# Tuning a minibinder against a CdiI immunity protein

The target is a CdiI immunity protein domain-containing protein from Erwiniaceae.

Target sequence: MDKININELDSMIYVYFGPNYTDFEPGHEIEPKIEAWLSWAGKGNKYALVDDIDLFLSECEDVEEDFAERYKGAFVPKLWGTTALEFLQLVRDRTVQSVKTL

Starting binder sequence: MSELEMLIAEAYYLLERVKSKIKRENFKALLDKMVELVAQNPKNPVIREIYKNDLYALIFVLRREVAQ

Here is the predicted structure of the unmutated complex.
């Protein structure tokens, strides 16, 4: 778990949902911030994010605990009205849809 | 100096000026990891493009943070 490379997911979370979460998009709503990431991301970034999410989900034993341990101090999904699994599924789905229109 | 290396240098320059210790530590950890992953894949143009895009976004955040 701690040795997997999911840096694109880390980057998206820390930059768009971390302590400066209002910089790209004011407010505390998940979907507009996902759209902000999609607007800055290139095609390679989108493929890498999908792969990172799939890798994280395949390697974790407990999605909520493993996500919380990794992103403690940056992003707590409960405070955003979601779960780690719901968040990751939403980000993945929106990113796949974005790639299909490229 | 490549564009990617210039962006890395700019990010570290801005990072030193971030006032919040917690934010500075979080962004440093992210930047250090990006640099490590670029160094592990120095000739891969896909990887270099991925981190170039990520660095533009990180620098945008760092500039706003420093301006505050």
């Amino acid at each position: 778990m701690d040795k997997i490379n999911i840096n694109e997911l880390d980057s998206m979370i820390y930059v768009y949902f971390g302590p400066n979460y209002t910089d790209f998009e004011p407010g505390h709503e998940i979907e507009p911030k996902i759209e902000a990431w999609l607007s800055w991301a290139g095609k390679g970034n989108k493929y890498a994010l999908v792969d990172d999410i799939d890798l994280f989900l395949s390697e974790c034993e407990d999605v909520e605990e493993d996500f919380a341990e990794r992103y403690k101090g940056a992003f707590v999904p409960k405070l955003w009205g979601t779960t780690a699994l719901e968040f990751l599924q939403l980000v993945r789905d929106r990113t796949v849809q974005s790639v299909k229109t490229l | 100096m490549s564009e990617l290396e210039m962006l890395i240098a700019e990010a570290y320059y801005l990072l030193e000026r971030v006032k919040s210790k917690i934010k500075r530590e979080n962004f440093k950890a992210l930047l250090d990891k990006m640099v490590e992953l670029v160094a592990q894949n120095p000739k891969n143009p896909v990887i270099r493009e991925i981190y170039k895009n990520d660095l533009y976004a990180l620098i945008f955040v760092l500039r706003r943070e420093v301006a505050q």

Every structure and every effect on binding described here is computed rather than measured.

## Around the target's N5 and N7

The first variant, M34->T/Y51->L, is strongly disfavored by the calculation relative to the starting design. M34, on binder helix 2, only grazes the target's N7 and S11, while Y51, on helix 3, hydrogen-bonds to N7. The variant cannot be placed reliably on the target. Leucine has no hydroxyl to keep that bond, which may contribute, but the effects of the two mutations cannot be separated.

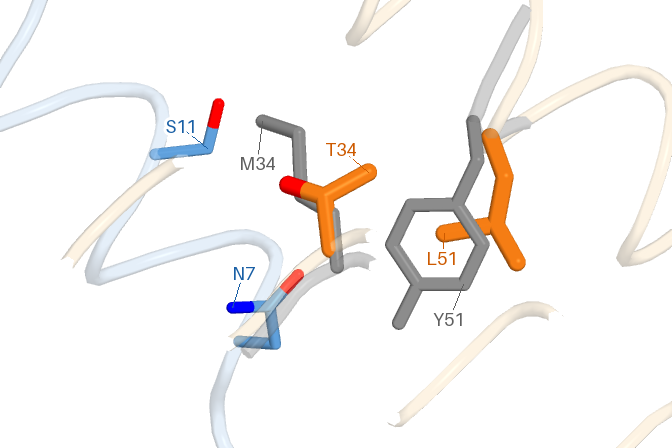
M34->T/Y51->L is laid onto the earlier design's pose near target N7 and S11, with old side chains in gray, new ones in orange and target residues in blue. Dashes in these pictures mark polar contacts in a single prediction; the text counts only contacts that most of the models share.

L37->D, on helix 2, is expected to enhance affinity greatly. The leucine rests against the target's N5 and N7, whereas the aspartate hydrogen-bonds to N5. One turn away, the binder's K33 gains a backbone hydrogen bond with target N7 and a salt bridge to D10, although it also comes near the positive R70. A carboxylate probably suits this patch of polar amides better than a hydrocarbon does. The variant becomes the current lead.

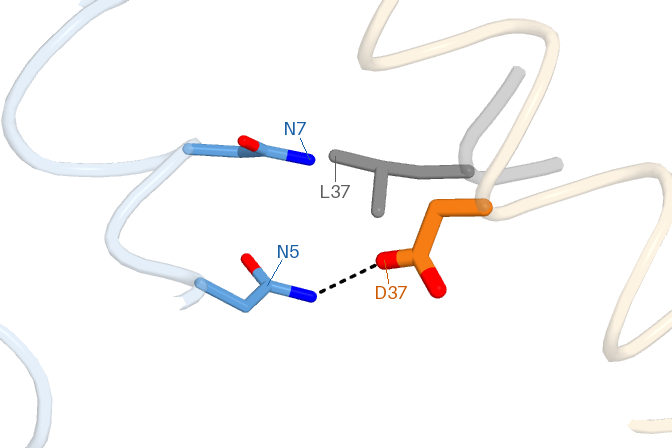
L37->D is shown with target N5 and N7.

## Beside the target's W40 and S11

On helix 3, Y56->K/R64->G is predicted to stabilize the complex. Y56 only brushes the target's W40 in the current lead, and K56 lies against it, as a long lysine side chain can along an aromatic ring. Neither arginine nor glycine at binder position 64 holds a steady contact in this comparison. The closer packing may help, but either mutation could be responsible. Both are carried forward.

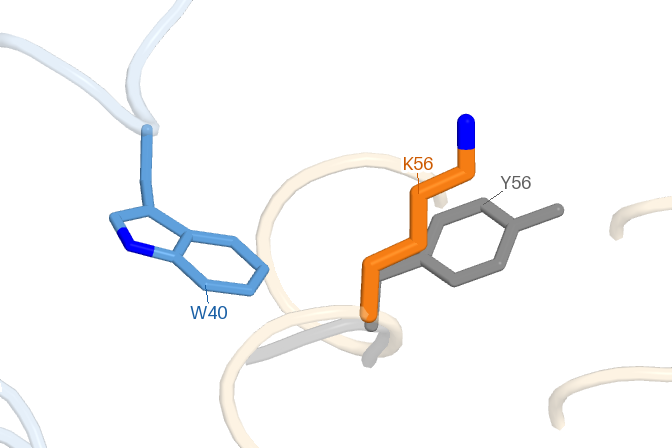
Y56->K is shown beside target W40.

The calculation strongly disfavors M34->R on helix 2. The methionine's light contact with target N7 and S11 gives way to a model with no dependable binding arrangement. Since this mutation stands alone, it shows that a position with little direct contact can still be sensitive. One possible reason is that a long, charged side chain is hard to accommodate here. M34 stays.

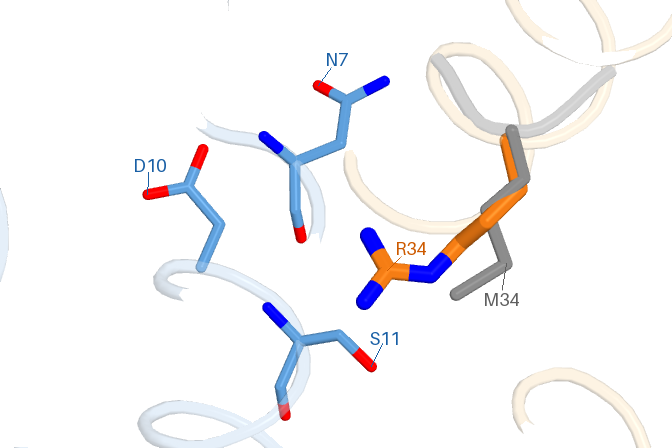
M34->R is laid onto the earlier design's pose near target N7, D10 and S11.

## Along binder helix 3

I50->Y is expected to reduce affinity sharply. The isoleucine sits against the target's G44 and N45 and makes a backbone hydrogen bond with N45. Tyrosine keeps all of this and also reaches target A48, so the contacts alone do not explain the loss. The ring may be too bulky for a close approach to this surface. The current lead keeps I50.

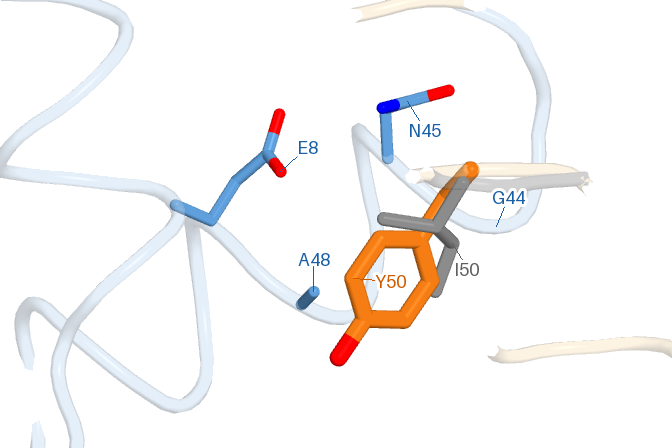
I50->Y is shown with target E8, G44, N45 and A48.

With A57->V, the complex is predicted to be less stable. The alanine's methyl group nestles among the target's aromatic Y16, F24 and W40. Valine keeps Y16 and W40 but loses F24, and the binder's nearby F60 loses its packing against target D23 and W40. The branched side chain seems to act as a wedge where alanine lets the helix lie close, and it is not kept.

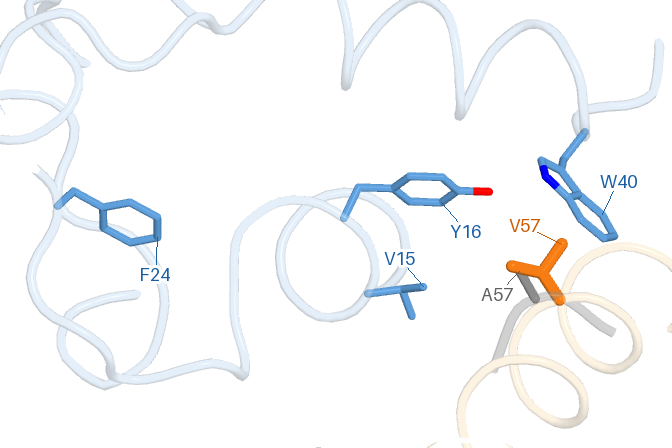
A57->V is shown among target V15, Y16, F24 and W40.

Near the end of the helix, E65->N is strongly disfavored. The glutamate both touches and hydrogen-bonds to N20 in a target loop, while the shorter asparagine bonds to target D23 instead. The binder's K23 picks up packing and a hydrogen bond with N20, but its K33 loses the backbone bond with target N7. The new contacts apparently do not make up for the old ones, so E65 remains.

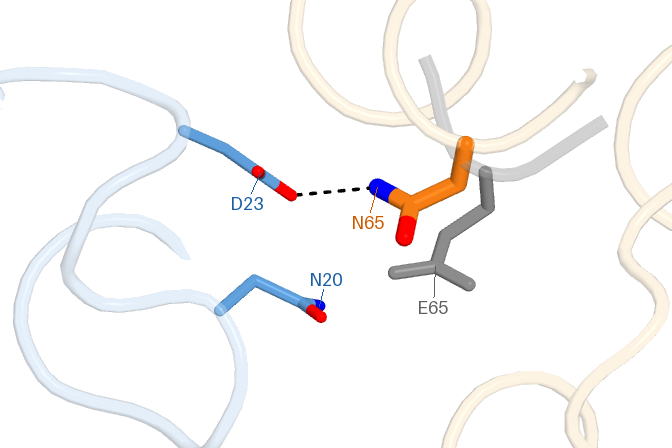
E65->N is shown with target N20 and D23.

I50->H is predicted to destabilize the complex severely. Where isoleucine fits against target G44 and N45, the histidine variant yields no trustworthy pose from which to read contacts. Together with the tyrosine result, this suggests that the site prefers an aliphatic side chain to a flat ring bearing polar atoms. The mutation is dropped.

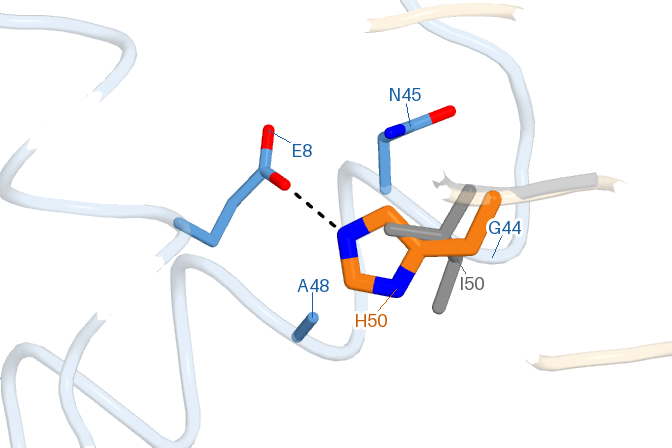
I50->H is shown with target E8, G44, N45 and A48.

Affinity is expected to fall with V61->K. Valine lies against the target's N20 and F24. Lysine retains both, reaches V15 and hydrogen-bonds to the backbone of N20, but the binder's E65 now sits close to the target's D23, another negative charge. That repulsion, or the cost of partly burying a lysine, may outweigh the added contacts. V61 is retained.

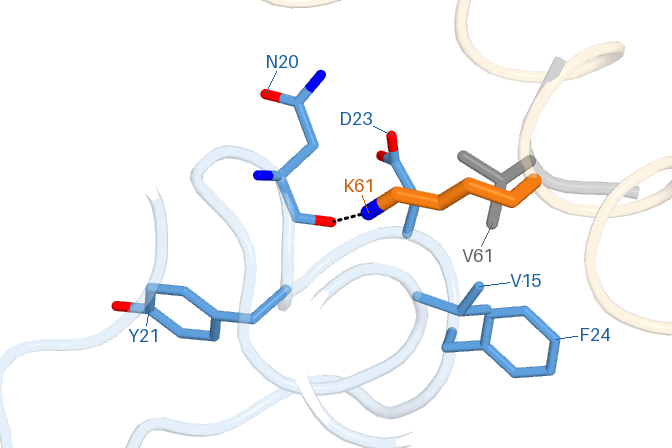
V61->K is shown with target V15, N20, Y21, D23 and F24.

The calculation disfavors E65->Y. The tyrosine still touches target N20 but lacks the glutamate's hydrogen bond, and the binder's K23 comes away from target P19. Both asparagine and tyrosine give up the bond from position 65 to N20, which suggests that it matters more than simple contact. The current lead is unchanged.

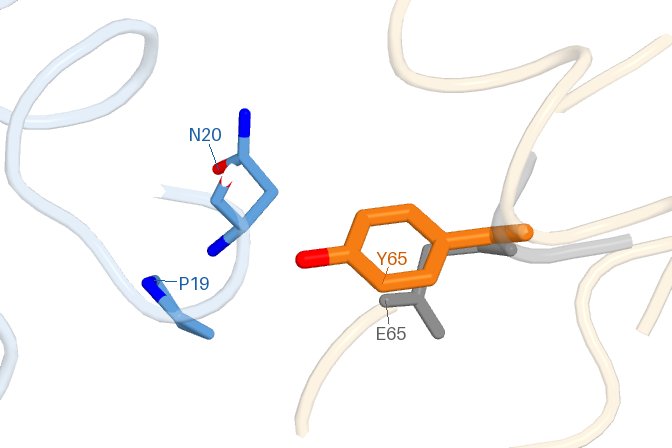
E65->Y is shown beside target P19 and N20.

## Around the target's Y14 and P19

K23->Q, on helix 2, leaves predicted affinity about the same. Glutamine preserves the lysine's contact with target P19 and adds a hydrogen bond to N20, while the binder's L58 comes to rest against target V15. A new hydrogen bond often just replaces one made with water, which could explain the lack of benefit. K23 stays.

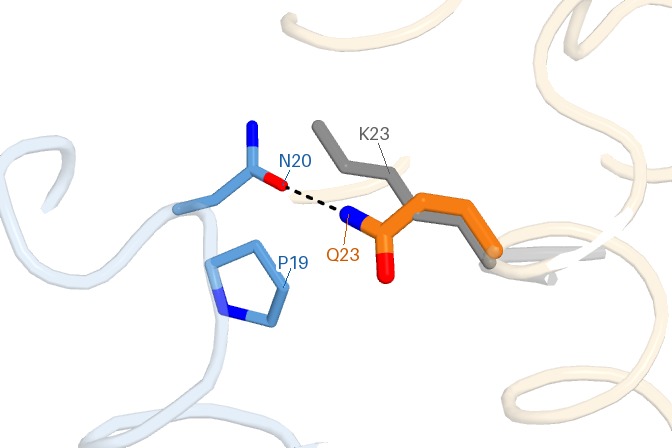
K23->Q is shown with target P19 and N20.

One turn along the helix, N26->M is favored by the calculation. The asparagine contacts only the target's Y14, whereas methionine spans both Y14 and P19. A flexible, nonpolar side chain is a plausible match for the faces of tyrosine and proline rings. M26 joins D37, K56 and G64 in the current lead.

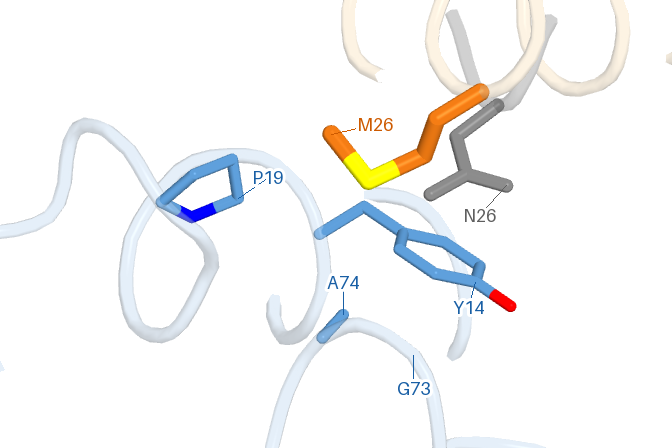
N26->M is shown with target Y14, P19, G73 and A74.

## Along the target helix from N7 to V15

M34->I/K56->L, with one mutation on each binding helix, is predicted to make little difference to the stability of the complex. I34 grazes target N7 and drops the methionine's faint contact with S11. At binder position 56, lysine only skims target W40 in the current lead, and leucine does likewise. Both changes appear tolerated, although opposing effects could cancel. Neither is carried forward.

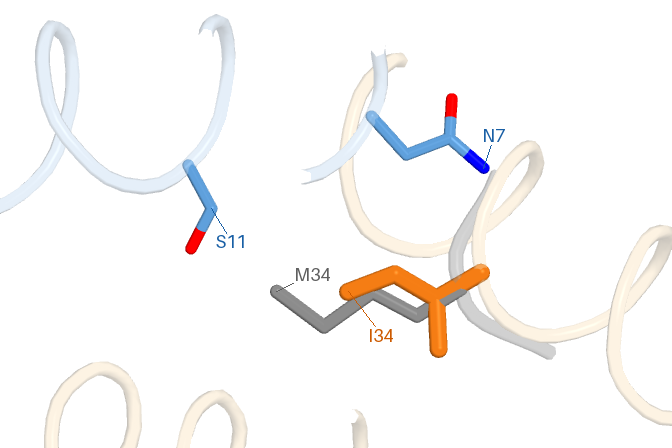
M34->I is shown near target N7 and S11.

Y51->R, on helix 3, is expected to reduce affinity. The tyrosine lies against target N7 and hydrogen-bonds to it, and arginine trades this for a salt bridge to target E8. The binder also loses the bonds that K33 and D37 make with target N7 and N5. Y51 thus seems to support a polar network that is worth more than the new charge pair, and it stays.

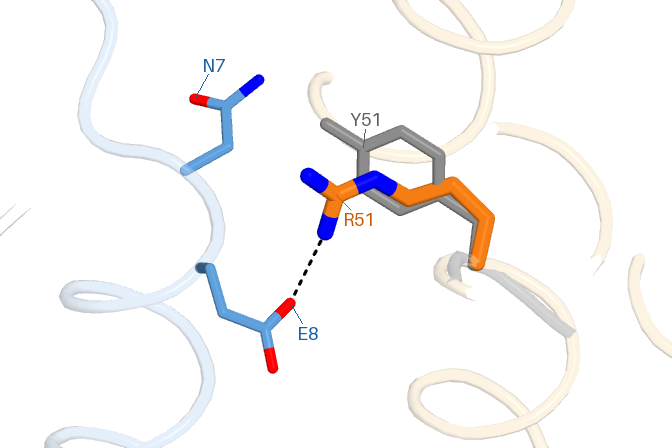
Y51->R is shown with target N7 and E8.

The calculation is essentially indifferent to A29->W on helix 2. Alanine has no consistent contact with the target, while tryptophan lies against its D10 and Y14. The binder's L30, K33 and E65 also gain packing against target Y14, N7 and N20, respectively. The contacts do not reveal why so much added packing brings no gain. The current lead keeps A29.

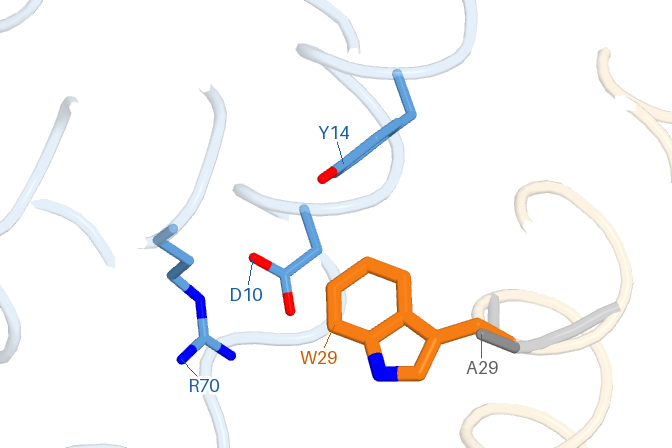
A29->W is shown with target D10, Y14 and R70.

F27->L, on the same helix, is predicted to destabilize the complex. Phenylalanine lightly touches the target's Y14 and N20, and leucine keeps only the faint N20 contact, while the binder's E65 gains packing there. Such small shifts hardly explain the result. The phenyl ring may help hold the binder's own helices in position, and it is retained.

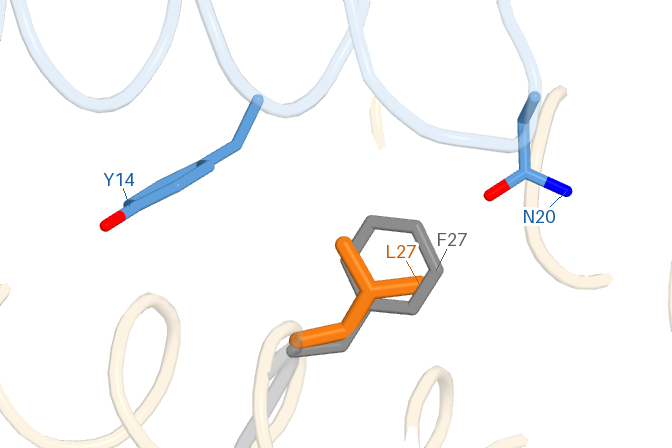
F27->L is shown near target Y14 and N20.

A large drop in affinity is expected from D54->T on helix 3. The aspartate hydrogen-bonds to target N45 but lies near the negative E8. Threonine removes that like-charge pairing and bonds to both residues, and the binder's L30 gains contact with target Y14. These changes do not account for the outcome. The binder's D37, however, loses its hydrogen bond to target N5, so the cost may arise elsewhere in the interface. D54 remains.

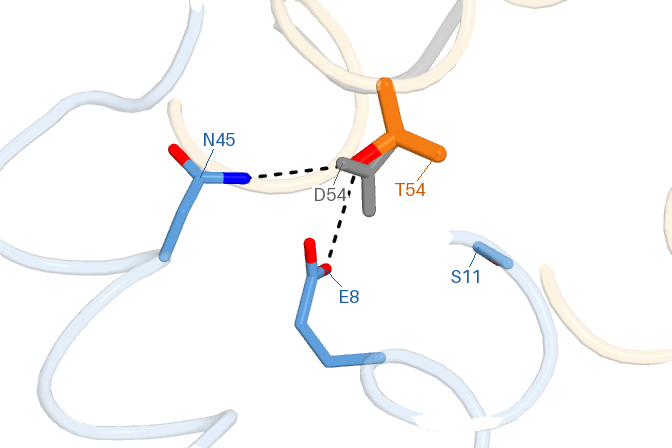
D54->T is shown with target E8, S11 and N45.

On helix 2, F27->W/K33->S is heavily disfavored by the calculation. Tryptophan turns the phenylalanine's glancing contacts into packing against target Y14 and V15, and the binder's L30 also reaches Y14. Serine hydrogen-bonds to target N7 in place of the lysine's backbone bond and avoids the like charge of R70, but it forfeits the salt bridge to D10. Either that loss or the bulk of tryptophan could be responsible, and neither mutation is kept.

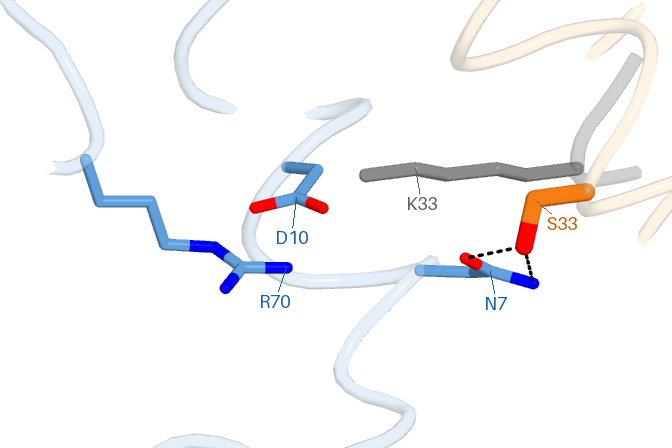
K33->S is shown with target N7, D10 and R70.

## The interface as a whole

The best design of the series carries N26->M/L37->D/Y56->K/R64->G. It is expected to bind far more strongly than the starting design, and its interface is modelled with confidence.

Final binder sequence: MSELEMLIAEAYYLLERVKSKIKREMFKALLDKMVEDVAQNPKNPVIREIYKNDLKALIFVLRGEVAQ

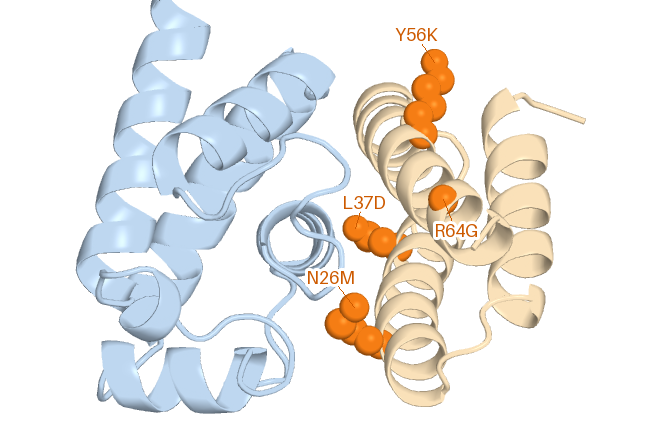
The whole final complex is shown with the target in pale blue, the binder in pale orange and the side chains that differ from the start as orange spheres.

On binder helix 2, the predictions favor polar side chains toward the target's N5, N7 and D10, and nonpolar packing toward its Y14 and P19. That means an aspartate at position 37 to bond with N5 and a methionine at 26 to span the two rings, each supported by a single mutation. Between them, L30 rests on target D10 and S11, and K33 pairs with D10, although the value of that salt bridge is not isolated. Phenylalanine is preferred to leucine at 27 despite its slight contact.

On helix 3, they favor an aliphatic isoleucine at 50 against target G44 and N45, a tyrosine at 51 bonded to N7, and an aspartate at 54, which joins the binder's N53 in bonding to target N45. The target's aromatic patch around F24 and W40 is matched by a small alanine at 57, with F60 and V61 packing alongside. A glutamate at 65 supplies the hydrogen bond to target N20.

The predictions argue against rings at binder position 50, extra bulk at 57, positive side chains at 34, 51 or 61, threonine at 54, and replacements at 65 that give up the N20 bond. Added contacts alone are a poor guide: several disfavored variants gain a local interaction while losing a hydrogen bond to the target's N5 or N7, so each mutation is best judged across the whole modelled interface.